The target is a bacterial acylphosphatase.

Target sequence: MAGPADARGHPGDGGHDVGDGGTRAVRLEVRGHVQGVGFRWFVREKARRWGCQGWVRNHPDGTVLIVVRGESHQVGGLLEDVRRGPPGARVDAIHEHPAHDDDFPHPFEIRKDR

Starting minibinder sequence: STREITFRIRKVASLSVSVTVGGLSASLELSDGVPSPVTVSASDPRRVKAVEIDGDSLYIELDDGRGFDFDIEELLPAGRDEVELRITVED

Predicted starting complex, target first:
């Protein structure tokens, strides 16, 4: 959804958007030293600041799984933050997959393993 | 050189009281099927930037920017009312 109330306007210009017009929904698998280092809290805070919907959880294989939906620039901004990670984390790889059969709660939340 | 900061995490019996001393406090009302309220104390609270609880997740952030997150049910399973965590820091 890209309604006026949810869209970001550029300063001094209400009409110039990136033009891709769409929401982007992805499932991200983050590998590295990423569990136990506040990664989930980092992701939640960044996602909420960008306005993204979805969730993050630890996966038993040691990765962090992020399911996120938002405007393309919001998801892109979150991806940049995720690549950086919080202090103490090391992000070795991020694998992006389509977000099939996922829900996207608002506000963005931390989930425990299911 | 390095040293440790010790954190004690304790279940709080059913009492809704919130008191702040040294910048750390947390309390929740107990109910069936929800996480018990916990308190968090630190041996050196001046090195602690934040403590947050969100559902079953506990987050501790140090003044050097490092964060640590835990599942409360893993720290304090049924039958355990207190746990001590130790986090190594630079002097």
């Amino acid at each position: 959804m890209a309604g006026p109330a949810d869209a970001r306007g550029h300063p001094g210009d209400g009409g110039h958007d990136v033009g891709d017009g769409g929401t982007r929904a992805v499932r991200l698998e983050v590998r590295g030293h990423v569990q136990g280092v506040g990664f989930r809290w980092f992701v939640r805070e960044k996602a909420r600041r960008w306005g993204c919907q979805g969730w993050v959880r630890n996966h038993p294989d040691g990765t962090v799984l992020i399911v996120v939906r938002g405007e393309s620039h919001q998801v892109g901004g979150l991806l940049e933050d995720v690549r950086r990670g919080p202090p103490g984390a090391r992000v070795d790889a991020i694998h992006e997959h389509p977000a099939h059969d996922d829900d996207f709660p608002h506000p963005f939340e931390i989930r425990k393993d299911r | 050189s390095t040293r440790e900061i010790t954190f004690r995490i304790r279940k709080v019996a059913s009492l809704s009281v919130s008191v702040t001393v040294g910048g750390l406090s947390a309390s929740l009302e107990l109910s069936d099927g929800v996480p018990s309220p916990v308190t968090v104390s630190a041996s050196d609270p001046r090195r602690v930037k934040a403590v947050e609880i969100d559902g079953d997740s506990l987050y501790i952030e140090l003044d050097d920017g490092r964060g640590f997150d835990f599942d409360i049910e893993e720290l304090l399973p049924a039958g355990r009312d207190e746990v001590e965590l130790r986090i190594t820091v630079e002097d």

None of these binders has been made or assayed, so every structure and binding effect described here is a prediction.

Carrying glycine 67 to alanine and aspartate 71 to serine, the binder is predicted to bind about as well as the starting design, which remains the incumbent. Gly67 has a backbone hydrogen bond with target Gly38, whereas Ala67 only grazes that loop. Ser71 gives up a salt bridge to target Arg40, and binder Glu73 loses its bridge to target Lys112. A new hydrogen bond from binder Glu52 to target Trp41 may offset these losses.

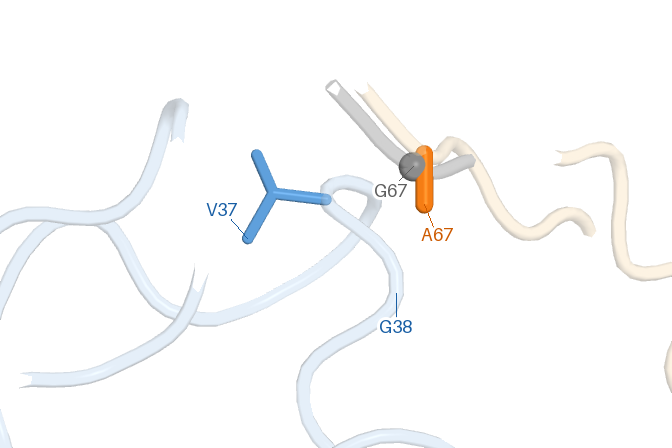
Glycine 67 to alanine, with the old residue in gray, the new in orange, and target Val37 and Gly38 in blue. Here and below, any dashes link polar atoms that lie close in one sampled model; the discussion ignores those that don't recur across predictions.

Put simply, phenylalanine 68 to tyrosine is expected to make the binder stick more tightly, and this design becomes the incumbent. Either ring only brushes the target loop from Gly36 to Gly38. Binder Ser57 gains a hydrogen bond to target Trp41, so the added hydroxyl may act indirectly.

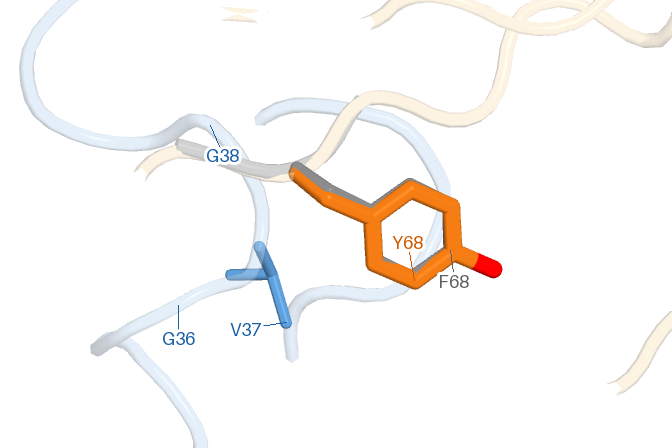
Phenylalanine 68 to tyrosine, beside target Gly36, Val37 and Gly38.

In silico, the affinity of the tyrosine 68 to threonine design declines relative to the incumbent. The light contact with the target loop persists, but target Trp41 loses its packing against binder Asp54 and its hydrogen bond with binder Ser57. A large ring at position 68 may help position the binder's sheet, and Tyr68 stays.

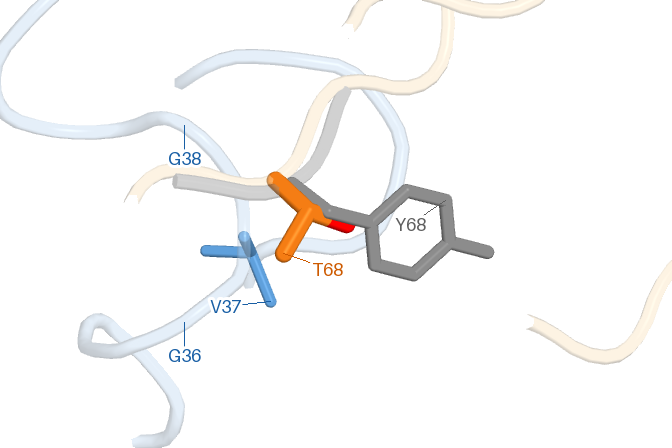
Tyrosine 68 to threonine, beside target Gly36, Val37 and Gly38.

With aspartate 54 to alanine, the design is predicted to be a far stronger binder and becomes the incumbent. Asp54 lies against target Trp41 and pairs with target Arg44. Alanine forfeits that salt bridge but nestles against both Trp41 and target Ile110, which suggests that this patch suits a methyl group better than a carboxylate. Nearby, binder Glu52 gains a hydrogen bond to Trp41, binder Ser57 switches its own from Trp41 to target Arg40, and binder Asp56 reaches the backbone of target Asp113. Binder Asp71 loses its bridge to Arg40.

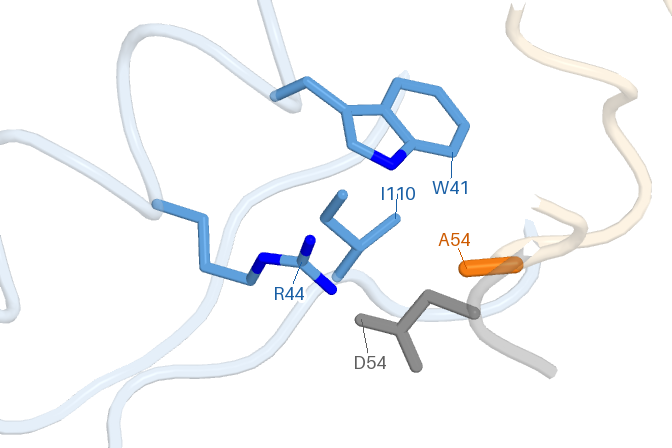
Aspartate 54 to alanine, with target Trp41, Arg44 and Ile110.

Together, glycine 67 to alanine and aspartate 69 to tyrosine are expected to make the binder stick far less tightly, and neither is kept. In the incumbent, Asp69 hydrogen bonds to the target backbone at Gly36, Val37 and Gly38, rests against target Trp41 and forms a salt bridge with target Arg40. The edited binder cannot be placed reliably on the target. Disruption of that network is a plausible cause, though this design cannot separate the edits.

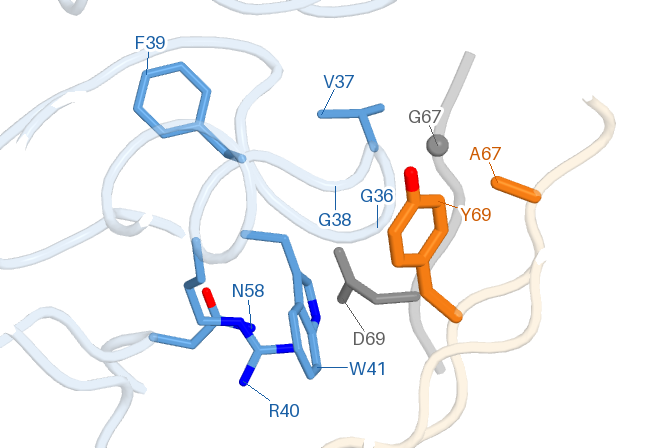
Aspartate 69 to tyrosine and glycine 67 to alanine, with target Gly36 through Trp41 and Asn58.

For glutamate 52 to glutamine, computed affinity falls far below the incumbent's. The amide still lies against target Trp41, but the hydrogen bond to that ring and the salt bridge to target Arg44 are gone, and binder Ala54 loses touch with target Ile110. Because glutamine is nearly the same shape as glutamate, the result points to the negative charge.

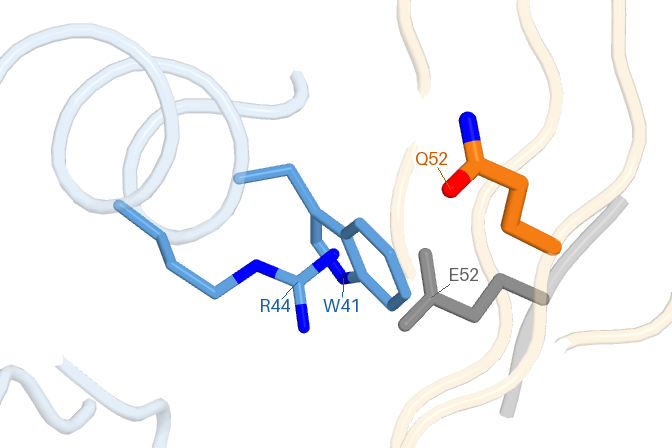
Glutamate 52 to glutamine, with target Trp41 and Arg44.

Carrying glutamate 52 to aspartate and aspartate 69 to leucine, the binder is predicted to be far weaker than the incumbent. The first edit shortens the acid facing target Arg44, and the second removes the acid facing target Arg40. No dependable bound arrangement emerges, so contacts cannot show which edit is responsible.

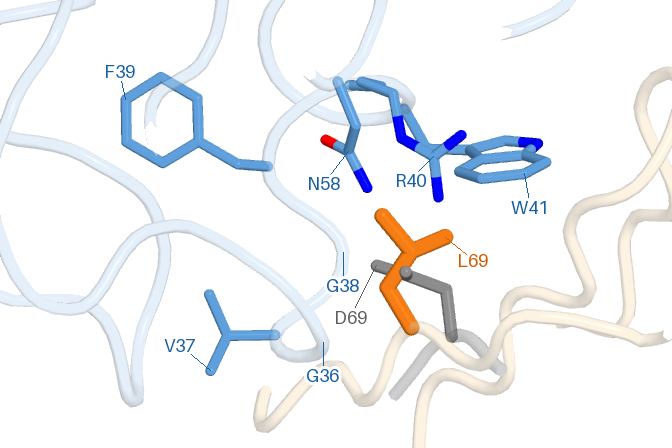
Aspartate 69 to leucine, laid onto the earlier design's pose, with target Gly36 through Trp41 and Asn58.

In plain terms, glutamate 52 to arginine with aspartate 71 to glycine is expected to loosen the binder's hold greatly. Arg52 still leans on target Trp41, but it loses the hydrogen bond and brings a positive charge where an acid paired with target Arg44. Gly71 gives up the incumbent's salt bridge to target Arg114, along with a like-charge approach to target Asp113. The charge reversal fits the glutamine result, although either edit may contribute.

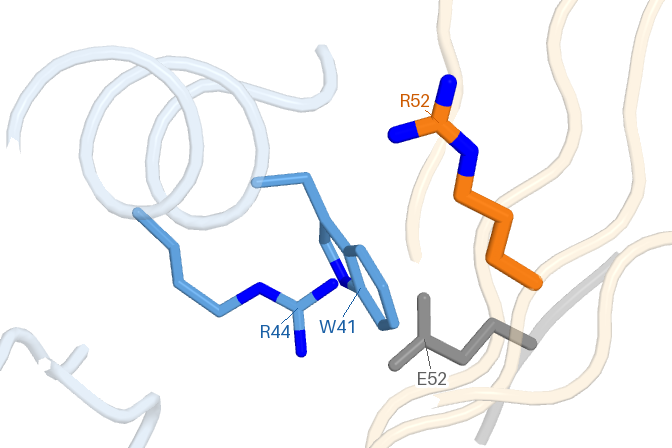
Glutamate 52 to arginine, with target Trp41 and Arg44.

In silico, aspartate 69 to leucine alone lowers affinity steeply relative to the incumbent, and no trustworthy complex is found. Leucine is branched like aspartate, but its side chain can neither accept hydrogen bonds from the target loop nor pair with target Arg40. This edit is enough to account for the loss seen when it accompanies Asp52 in the binder.

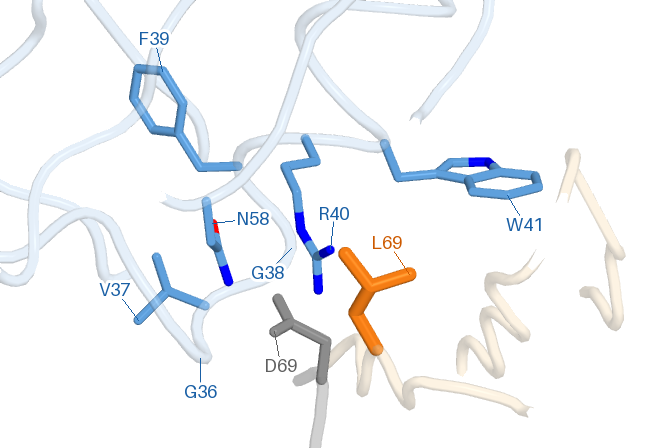
Aspartate 69 to leucine, with target Gly36 through Trp41 and Asn58.

Bearing only aspartate 69 to tyrosine, the binder is predicted to be much weaker than the incumbent, and its position on the target is uncertain. A bulky, neutral phenol seems unable to replace a compact carboxylate against the target's backbone amides. The loss does not require alanine at binder position 67.

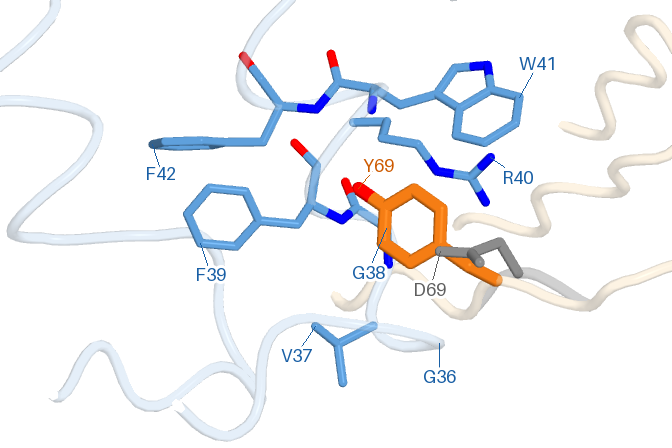
Aspartate 69 to tyrosine, laid onto the earlier design's pose, with target Gly36 through Phe42.

Put simply, tyrosine 68 to tryptophan is expected to leave the binder sticking much as before, so the incumbent keeps Tyr68. The indole skims the target loop just as the phenol does, while binder Asp69 loses a hydrogen bond to the backbone of target Gly36. The position appears to accommodate either large aromatic bearing a polar group.

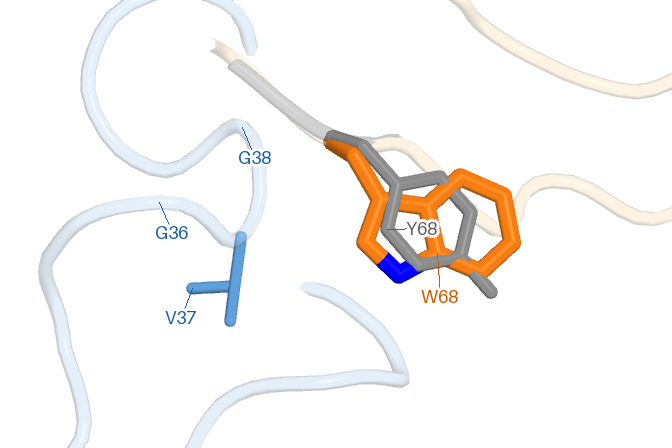
Tyrosine 68 to tryptophan, beside target Gly36, Val37 and Gly38.

With glycine 67 to phenylalanine and aspartate 69 to tryptophan, modelled affinity drops far below the incumbent's, and the binder finds no convincing placement. Large rings replace small residues beside the target loop, so crowding is possible. Losing the Asp69 carboxylate may be explanation enough, however, and the effect of Phe67 remains unknown.

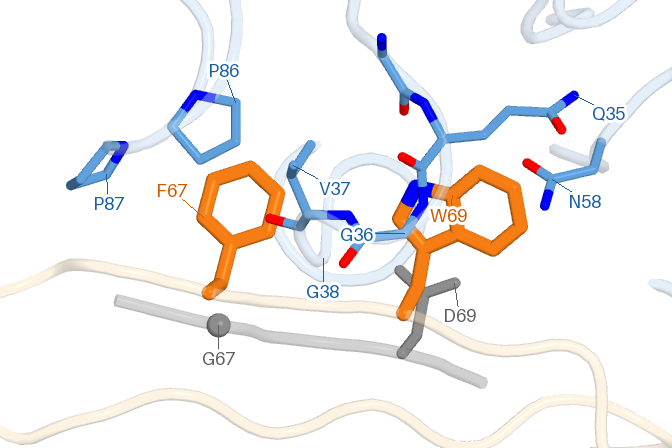
Aspartate 69 to tryptophan and glycine 67 to phenylalanine, laid onto the earlier design's pose, with target Val34 through Gly38, Asn58, Pro86 and Pro87.

Carrying valine 12 to threonine and glutamate 52 to aspartate, the binder is predicted to be stronger, and both edits pass into the new incumbent. Binder position 12 lies in a loop and makes no lasting target contact with either side chain. Asp52 preserves the packing and hydrogen bond with target Trp41 and the salt bridge with target Arg44. Binder Asp56 and Asp69 lose hydrogen bonds to the target backbone at Asp113 and Gly36, respectively, so the contacts do not explain the gain. A shorter acid may have less flexibility to surrender on binding, but neither edit can be credited alone.

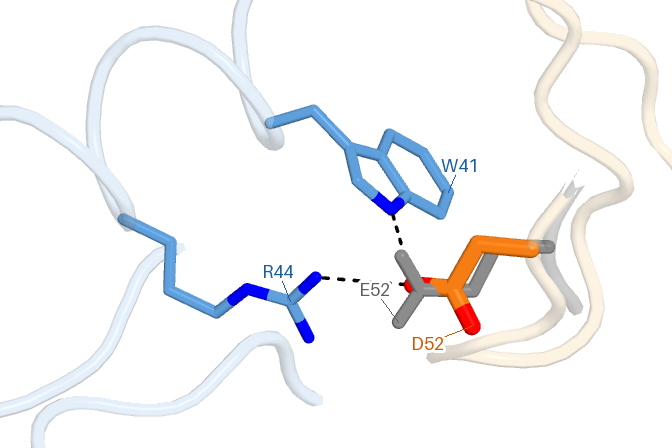
Glutamate 52 to aspartate, with target Trp41 and Arg44.

In short, serine 57 to glutamine is expected to make the binder stick far less tightly than the incumbent. Glutamine retains serine's hydrogen bond to target Arg40 and its contact with target Trp41, and it adds packing against Arg40. Binder Asp69, however, loses its hydrogen bond to the backbone of target Val37. That disturbance may matter, though it is an uncertain explanation for so large a loss.

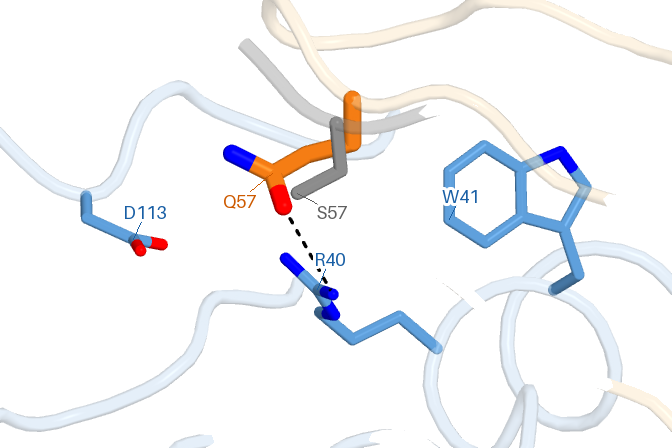
Serine 57 to glutamine, with target Arg40, Trp41 and Asp113.

In silico, the serine 57 to tyrosine design has an affinity on par with the incumbent, and Ser57 stays. The ring lies against target Arg40, Trp41 and Asp113, and a hydrogen bond to Asp113 replaces the one to Arg40. The exchange appears roughly even, and it argues against bulk alone as the trouble with glutamine.

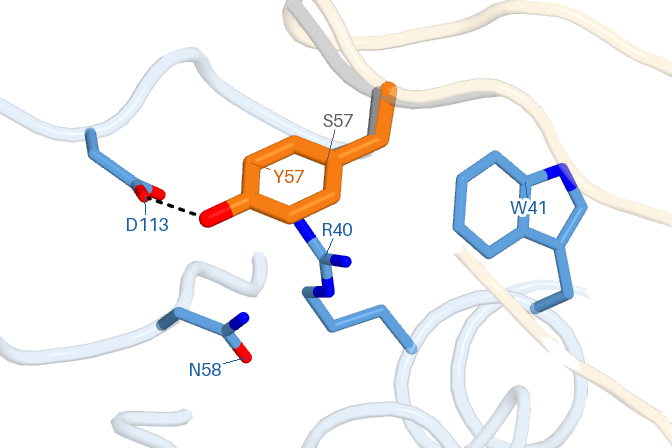
Serine 57 to tyrosine, with target Arg40, Trp41, Asn58 and Asp113.

With alanine 54 to aspartate, the binder is predicted to be far weaker than the incumbent. The restored acid touches target Trp41 but loses target Ile110, and it does not recover its former bridge to target Arg44. Binder Asp69 also loses its hydrogen bond to target Val37. The reversal supports the inference that this patch prefers a nonpolar group to a charged one.

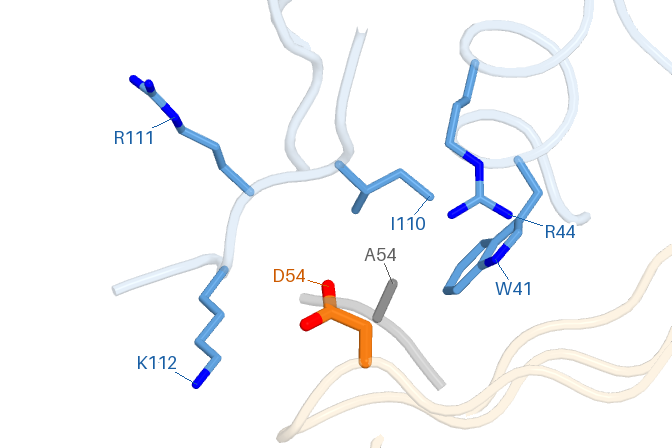
Alanine 54 to aspartate, with target Trp41, Arg44 and Ile110 through Lys112.

The best design overall combines valine 12 to threonine, glutamate 52 to aspartate, aspartate 54 to alanine and phenylalanine 68 to tyrosine. It is predicted to bind far better than the starting design, and its interface is modelled with confidence.

Final sequence: STREITFRIRKTASLSVSVTVGGLSASLELSDGVPSPVTVSASDPRRVKAVDIAGDSLYIELDDGRGYDFDIEELLPAGRDEVELRITVED

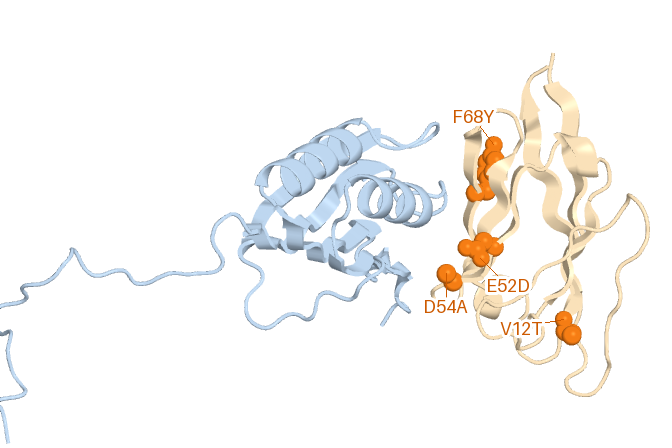
The final complex, with the target in pale blue, the binder in pale orange and the side chains that differ from the start as orange spheres.

The predictions favor a binder whose sheet gathers around target Trp41 and offers an acid to each of the neighboring helix residues Arg40 and Arg44. Binder position 69 calls for aspartate, which pairs with Arg40 and holds the target backbone from Gly36 to Gly38. Position 52 calls for a carboxylate that engages Trp41 and Arg44, with aspartate in the best design. Position 54 favors alanine against Trp41 and target Ile110, even at the price of a salt bridge.

Around this core, binder position 57 accepts serine or tyrosine, and position 68 does best with tyrosine or tryptophan despite little direct contact. Binder Tyr59 rests against target Gly38 and Trp41, but its importance is untested. The predictions argue against leucine or aromatic rings at 69, glutamine and probably arginine at 52, aspartate at 54, glutamine at 57 and threonine at 68.